The target was YneQ, from Bacillales.

Target sequence: MAFGIKRSDLNAWKSAVQQGKVAFLTHYWLDDRFPNANTVTKAACQDMKQLIAWGEKHGLKKEWIHVREGFPHFDLIGESQKRILQKERSLGNIQEYGLYIDV

Starting binder: GLLAFLDRAARIFEAAAERPSSARPLYRYFLGFAREYRRAVASGSGISDKDATFRFISRGDEQVFTSDELRDMKDFMERVIERLLRQ

The predicted pose of the binder on its target:
């Protein structure tokens, strides 16, 4: 279950995704498969072709895309979450939640 | 019961949030949640049965939880508490 999502962050994310950008939304999430992670980041884009190309740049396979009504997205968790957000100069997405992968 | 759990959770998360840590914002979120949910349950305001919803306002944002989501939040808090107590 996703929780701790600020409405302003959600609205900004939706707007950026609808403009055709790859946009990031981070929320709290706990999964026993990833015991050191308390968050997940959704990397979404309205355009599937653009999302696929973006994902390939980061070593993400198109088969990993979650297709939901509205916004296709990757779920970034663990080491890949921090690594990709660093490359995208978007670590602020994690820091607002105060949960760093290597802490 | 639920009130006893929420009282205990609030004490544990309050103590955890007193120390600087990477998870401090999560502990503060759970502290606020436990206190507000406890108040709602004790007063009978909007929390009573299956399909009841609970409106939680945190940091200027509102999130509405269904009965199933409230159960998931309780389970989530329990797992975090277990990790805290093992340390």
């Amino acid at each position: 279950m996703a929780f701790g999502i600020k409405r302003s962050d959600l609205n900004a994310w939706k707007s950026a995704v609808q403009q055709g950008k790859v946009a990031f939304l981070t929320h709290y999430w706990l999964d026993d498969r990833f015991p050191n992670a308390n968050t997940v980041t959704k990397a979404a884009c309205q355009d599937m072709k653009q999302l696929i190309a973006w994902g390939e740049k980061h070593g993400l396979k198109k088969e990993w895309i979650h297709v939901r009504e509205g916004f296709p997205h990757f779920d970034l968790i663990g080491e890949s979450q921090k690594r990709i957000l660093q490359k995208e100069r978007s670590l602020g997405n994690i820091q607002e939640y105060g949960l760093y992968i290597d802490v | 019961g639920l009130l006893a759990f929420l009282d205990r959770a609030a004490r544990i998360f309050e103590a955890a949030a007193e120390r600087p840590s990477s998870a401090r914002p999560l502990y503060r979120y759970f502290l606020g949640f436990a206190r507000e949910y406890r108040r709602a349950v004790a007063s009978g305001s909007g929390i009573s049965d299956k399909d009841a919803t609970f409106r939680f306002i945190s940091r200027g944002d509102e999130q509405v939880f269904t009965s199933d989501e409230l159960r998931d939040m309780k389970d989530f808090m329990e797992r975090v508490i277990e990790r805290l107590l093992r340390q």

No binding was measured, and every structure and outcome described here is a prediction.

With methionine in place of the binder's Arg79 and alanine in place of Arg83, the first mutant's predicted grip on the target was far looser than before. On helix 3, Arg79 had formed a salt bridge with target Asp32, and Arg83 a hydrogen bond to the backbone of target Pro35. Neither replacement could supply those polar bonds, which may explain why no reliable binding pose emerged.

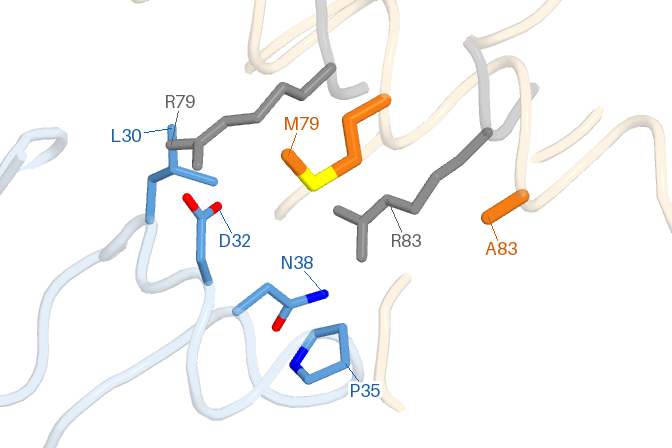
Methionine and alanine in place of Arg79 and Arg83, with old side chains gray, new ones orange, and target Leu30, Asp32, Pro35 and Asn38 blue. Only one of the repeated predictions is pictured each time, with dashes for its possible hydrogen bonds; only those that persist from model to model count as bonds in the text.

Following the substitution of lysine in place of Glu69, the binder was expected to bind about as tightly as the starting design. Glu69 had rested against target Met1, whereas lysine only grazed target Phe3. Other contacts with Phe3 were lost, perhaps offset by new ones between helix 3 and target Tyr28, Leu30 and Pro35. The substitution was not kept.

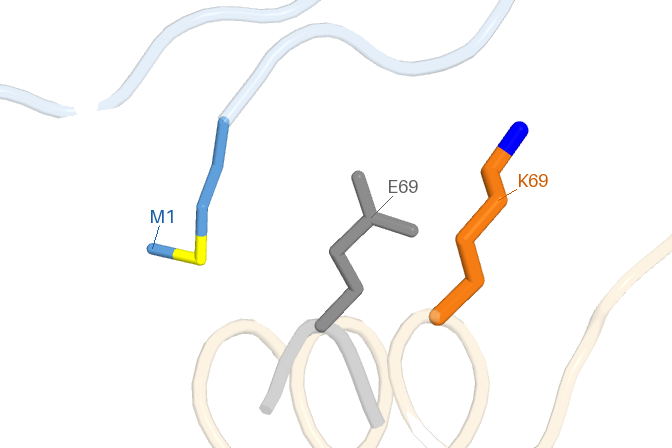
Lysine in place of Glu69, with target Met1.

Tyrosine in place of Phe30 and arginine in place of Phe76 yielded a binder predicted to grip less firmly than the starting design. Both phenylalanines had touched target Phe3, and Phe76 also lay against target Trp29 and Leu30. The mutant could not be placed with confidence. A charge among those hydrophobic side chains was a plausible cause, though tyrosine may have contributed.

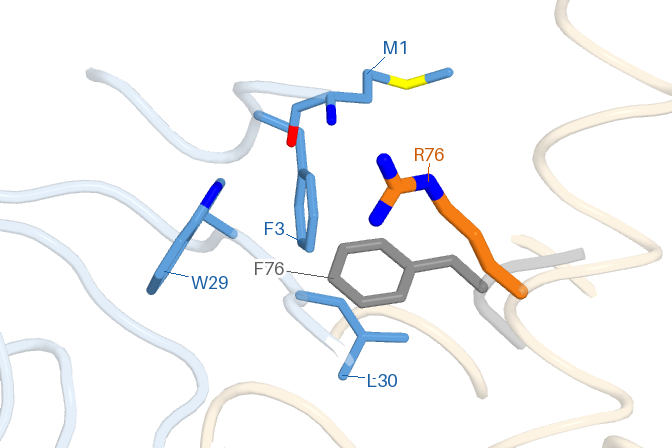
Arginine in place of Phe76, with target Met1, Phe3, Trp29 and Leu30.

With phenylalanine in place of Tyr29, methionine in place of Gln63 and alanine in place of Arg86, the modelled grip was looser than before. Tyr29 had contacted target Phe3 and Gly4, Gln63 had hydrogen-bonded to the backbone of target Ala2 and Gly4, and Arg86 had no steady partner. Removing polar groups beside that backbone may have hurt, but the new pose was too uncertain to tell.

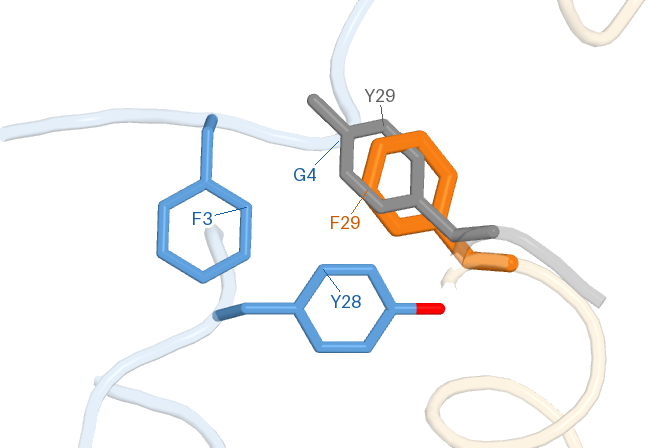
Phenylalanine in place of Tyr29, with target Phe3, Gly4 and Tyr28.

Given glutamine in place of Leu26, leucine in place of Phe65 and valine in place of Phe76, the binder was expected to bind far less tightly. Together the original residues had covered target Met1, Phe3, Tyr28, Trp29, Leu30 and Asn38. No dependable pose remained, suggesting that smaller or more polar side chains could not cover this largely hydrophobic surface.

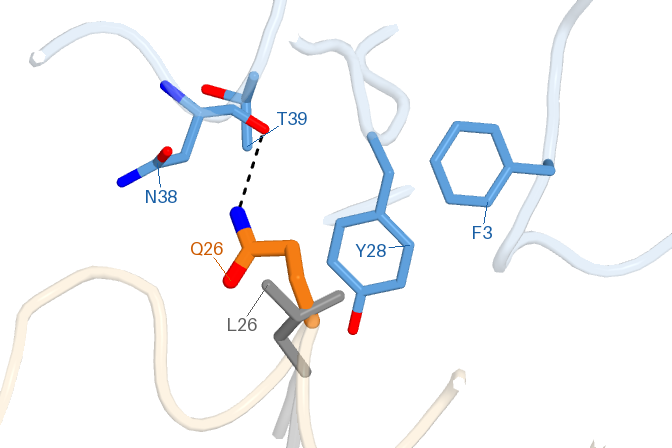
Glutamine in place of Leu26, with target Phe3, Tyr28, Asn38 and Thr39.

Proline in place of Phe30, alanine in place of Arg59 and tyrosine in place of Arg83 yielded a binder computed to grip far less firmly. The old residues had met target Phe3, Lys6 and Pro35, respectively, and the mutant's position was unresolved. Proline could have distorted helix 2, and tyrosine might have missed arginine's bond to the target backbone, but the effects were inseparable.

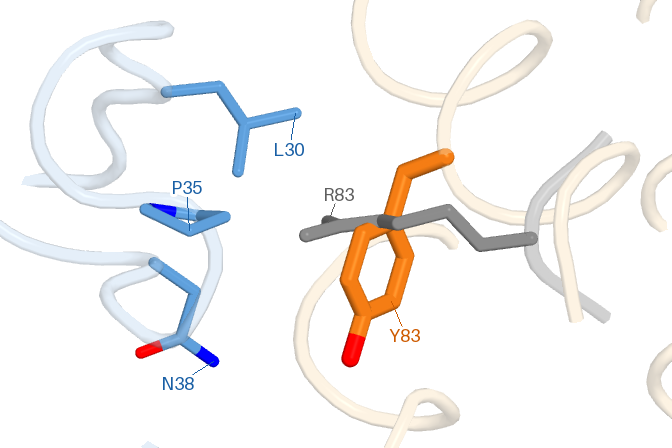
Tyrosine in place of Arg83, with target Leu30, Pro35 and Asn38.

With valine in place of Phe65, the predicted grip was looser than that of the starting design, still the best design so far. Phe65, on strand 2, had leaned against target Met1. The mutant gave no trustworthy pose. Valine generally suits strands, so its shorter reach toward the methionine seemed the likelier problem.

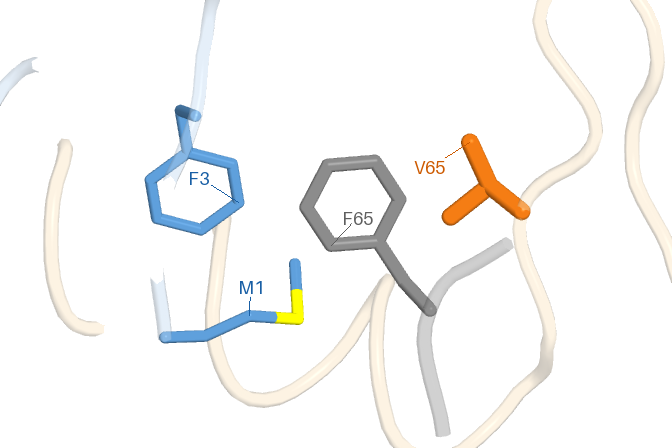
Valine in place of Phe65, with target Met1 and Phe3.

After receiving alanine in place of Phe30 and isoleucine in place of Val64, the binder was expected to bind more tightly. Position 30 lost its contact with target Phe3, as did several neighbors, and position 64 had no steady contact before or after. However, Arg79 and Arg83 gained hydrogen bonds to the backbone of target Leu30 and Ala37, respectively. The pair of substitutions may have let helix 3 settle more favorably, and both were carried forward.

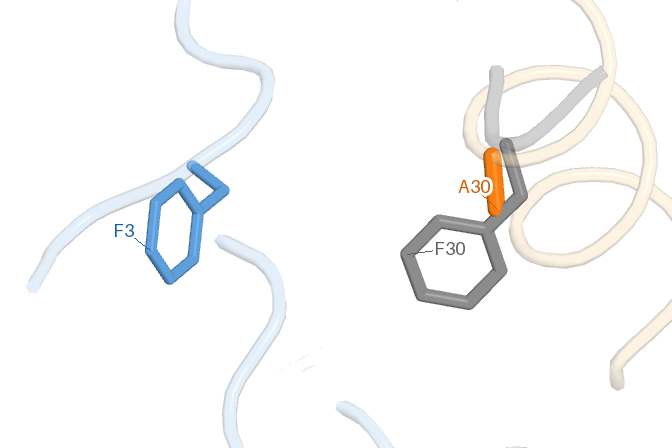
Alanine in place of Phe30, with target Phe3.

Glycine in place of Ala52 yielded a binder predicted to grip more firmly than the best design so far. Neither version of this loop residue held a target contact, but the pose shifted. Tyr29 regained target Phe3, Asp61 formed a salt bridge with target Lys6, and the Ile64 backbone hydrogen-bonded to target Arg7, while some other packing was lost. A more flexible loop may have permitted the adjustment. Glycine was kept.

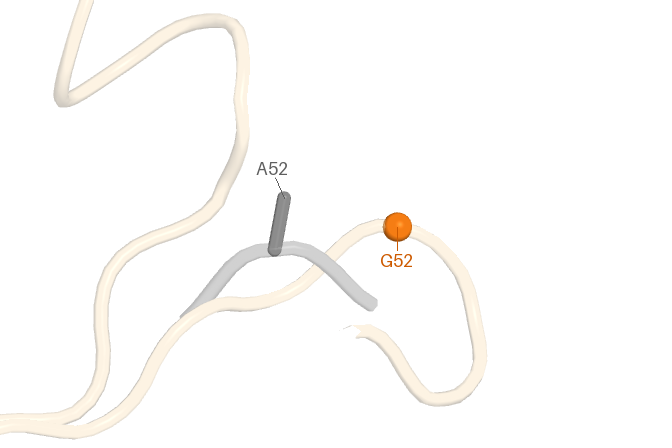
Glycine in place of Ala52, with the old binder overlaid on the new pose and no target residue close enough to draw.

With valine in place of each of Tyr29, Arg59 and Phe76, the modelled grip was far looser than before. Position 29 lost target Tyr28 and a hydrogen bond to the backbone of target Gly4, while position 76 lost target Tyr28, Trp29 and Leu30. The binder shifted, bringing Val59 and Phe56 against target Ile5. These new contacts apparently could not replace what the aromatic rings had provided.

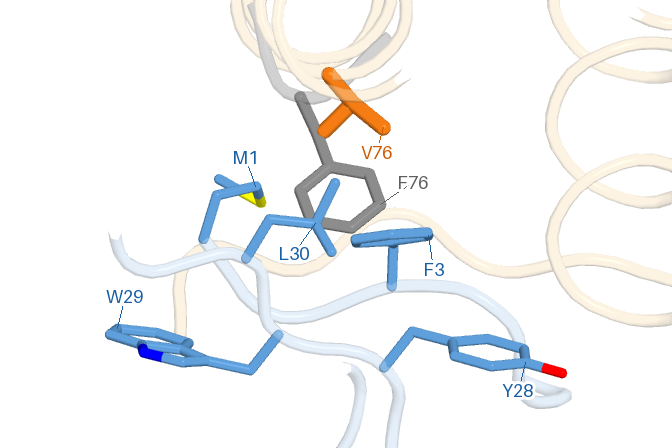
Valine in place of Phe76, with target Met1, Phe3, Tyr28, Trp29 and Leu30.

Following the substitution of valine in place of Met73, the binder was expected to bind far less tightly. Methionine had reached target Met1 and Phe3, but valine reached only Phe3. The salt bridges to target Lys6 and Arg7 also disappeared. A long, flexible side chain probably fitted here better than a short, branched one, which is also less suited to a helix.

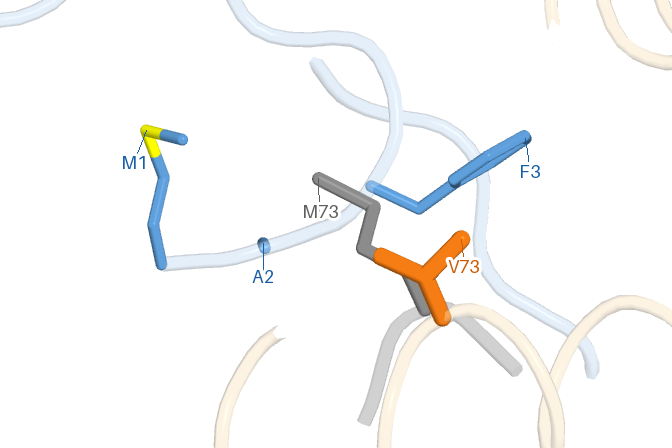
Valine in place of Met73, with target Met1, Ala2 and Phe3.

Lysine in place of Glu69, now made on the design carrying Ala30, Gly52 and Ile64, yielded a binder computed to grip far less firmly. Here Glu69 had both touched target Met1 and formed a salt bridge with target Arg7. Lysine kept neither, and the pose moved. Repulsion from Arg7 could explain why the same substitution had mattered little in the starting design, where position 69 was not paired with it.

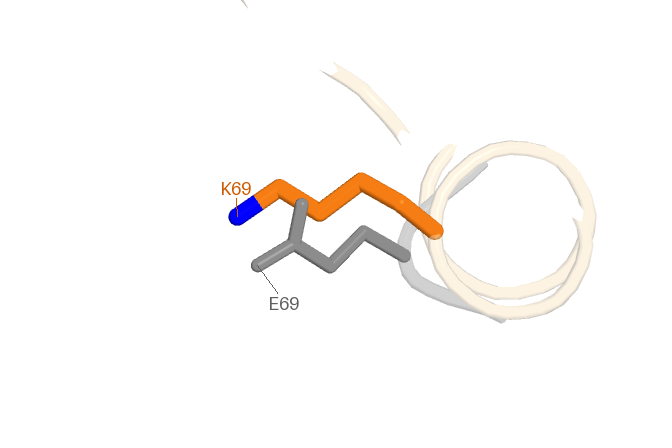
Lysine in place of Glu69, with the old binder overlaid on the new pose and no target residue close enough to draw.

With phenylalanine in place of Leu26, the predicted grip was far looser than before. Leucine, on helix 2, had fitted against target Phe3, Tyr28 and Asn38. The ring exchanged Asn38 for target Leu30, and target Tyr28 lost both its hydrogen bond with the binder's Pro25 backbone and its contact with Phe76. The extra bulk seemed to disturb a close fit despite being hydrophobic.

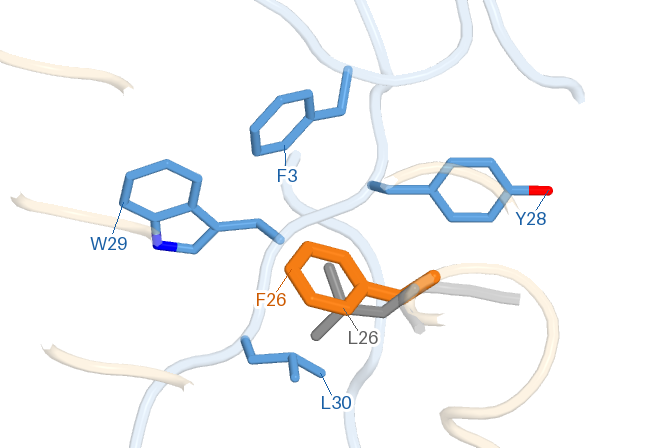
Phenylalanine in place of Leu26, with target Phe3, Tyr28, Trp29 and Leu30 and the old binder overlaid on the new pose.

Given asparagine in place of Tyr29 and phenylalanine in place of Glu69, the binder was expected to bind far less tightly. In a shifted pose, Asn29 retained target Tyr28 but lost Phe3 and Gly4, and Phe69 met target Ile5 instead of Met1 and Arg7. Losing the tyrosine ring, the negative charge or both could have been responsible.

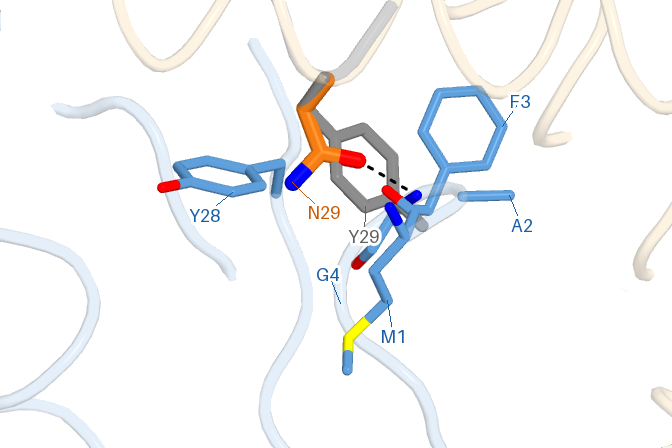
Asparagine in place of Tyr29, with target Met1, Ala2, Phe3, Gly4 and Tyr28 and the old binder overlaid on the new pose.

Lysine in place of Leu26, phenylalanine in place of Gln63 and leucine in place of Phe76 yielded a binder predicted to grip far less firmly. Gln63 had only brushed the target, whereas Leu26 and Phe76 had both pressed against target Phe3 and Tyr28. No convincing pose was found, possibly because that aromatic patch now faced a charge and a smaller side chain.

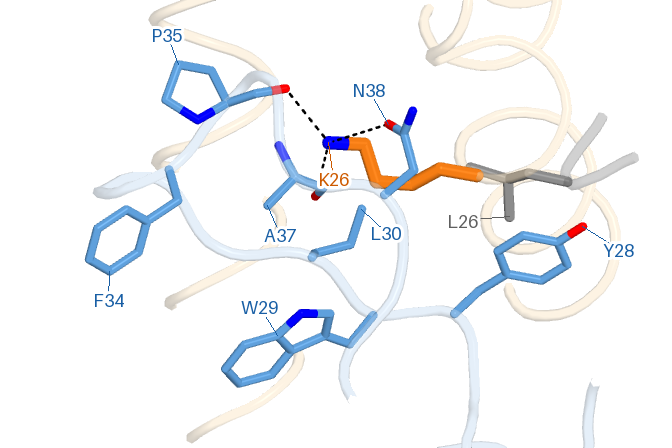
Lysine in place of Leu26, with target Tyr28, Trp29, Leu30, Phe34, Pro35, Ala37 and Asn38.

With tyrosine in place of Ala30 and threonine in place of Arg83, the computed grip was far looser than before. Ala30 had no steady contact, but Arg83 had lain along target Leu30 and Pro35 and bonded to the backbone of target Pro35 and Ala37. The mutant's placement was uncertain. Threonine was probably too short for that loop, and tyrosine may have crowded the interface.

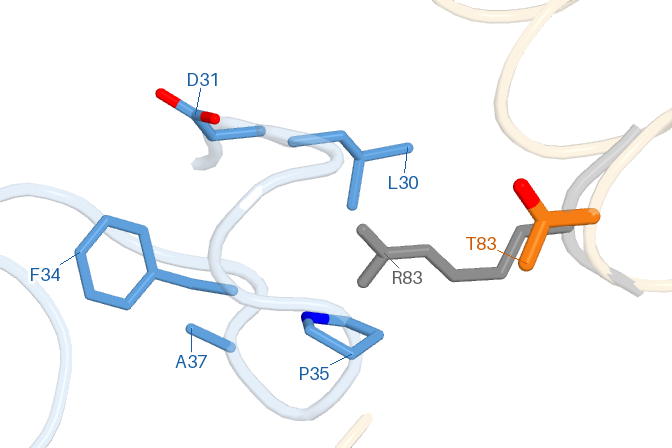
Threonine in place of Arg83, with target Leu30, Asp31, Phe34, Pro35 and Ala37 and the mutant overlaid on the earlier pose.

After receiving aspartate in place of Arg28 and glutamine in place of Ile57, the binder was expected to bind more tightly. Neither position steadily touched the target before or after. Asp72 gained target Met1 and Arg83 bonded to the backbone of target Phe34, yet the salt bridges to target Lys6 and Arg7 were lost. The contacts did not clearly explain the gain. This mutant became the best design so far.

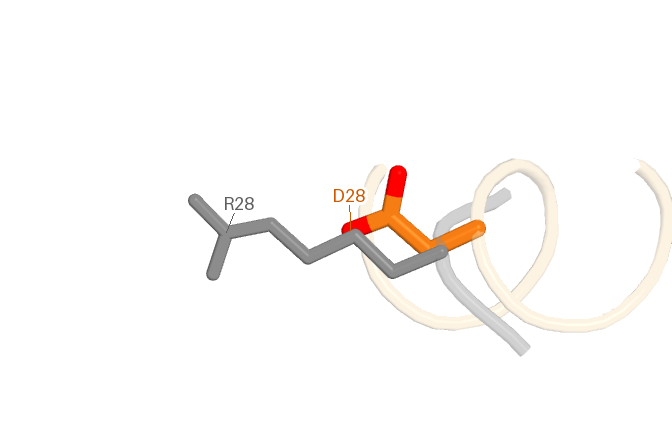
Aspartate in place of Arg28, with no target residue close enough to draw.

Leucine in place of Val41, phenylalanine in place of Ser58 and alanine in place of Arg86 yielded a binder predicted to grip more firmly. Of the old residues, only Arg86 had even grazed the target, at Asp32, and none of the new ones made steady contact. Elsewhere Leu26, Ala30 and Phe33 closed around target Phe3, although hydrogen bonds to target Gly4 and Phe34 were lost. Repacking within the binder was a possible cause, and all three substitutions were kept.

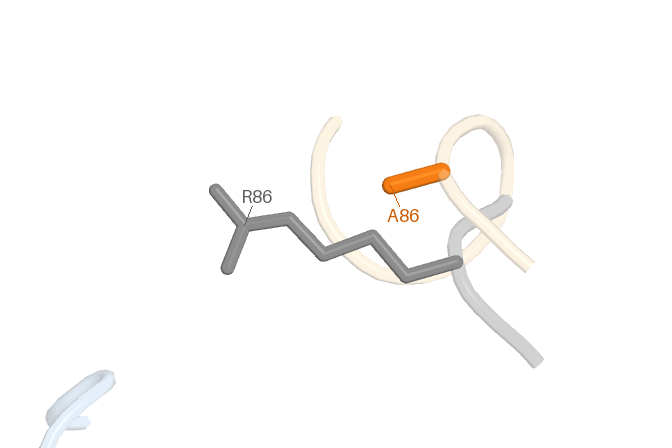
Alanine in place of Arg86, with the old binder overlaid on the new pose and no target residue close enough to draw.

That mutant was the best design overall, with a confidently modelled interface and far tighter predicted binding than the start. It carried Asp28, Ala30, Leu41, Gly52, Gln57, Phe58, Ile64 and Ala86.

Final binder: GLLAFLDRAARIFEAAAERPSSARPLYDYALGFAREYRRALASGSGISDKDGTFRFQFRGDEQIFTSDELRDMKDFMERVIERLLAQ

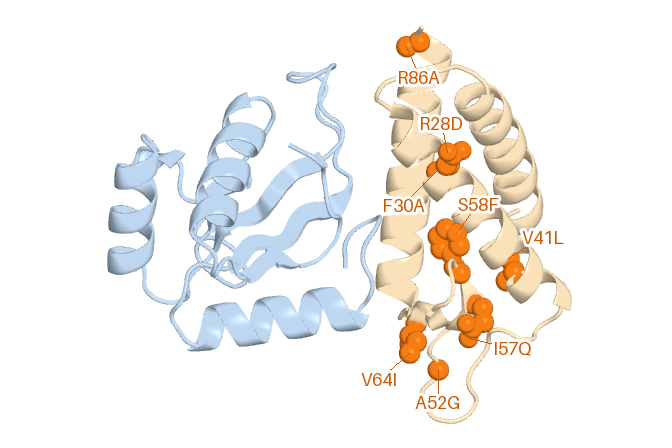
The final complex, with the target pale blue, the binder pale orange and side chains that differ from the start as orange spheres.

The predictions favored a fitted hydrophobic surface around target Met1, Phe3 and Tyr28 through Leu30. On the binder, this meant a medium aliphatic side chain at Leu26, a long, flexible one at Met73, and aromatic rings at Tyr29, Phe65 and Phe76, with Ala30, Phe33 and Met77 also enclosing target Phe3. At one edge, acidic Asp61 and Glu69 paired with target Lys6 and Arg7 in the final complex, although those bridges came and went between models. At the other, the long side chains of Arg79 and Arg83 lay against target Leu30, with Arg83 donating hydrogen bonds to the adjoining target loop. The evidence for Tyr29, Phe76 and both arginines came only from combined substitutions.

The predictions disfavored a bulky ring at binder position 26, valine at 65 or 73, and a positive charge at 69 once it faced target Arg7. Every improvement came from new residues with no steady target contact when introduced. The favored approach was therefore to preserve the main contact residues and vary the positions around them, which appeared to adjust how they met the target.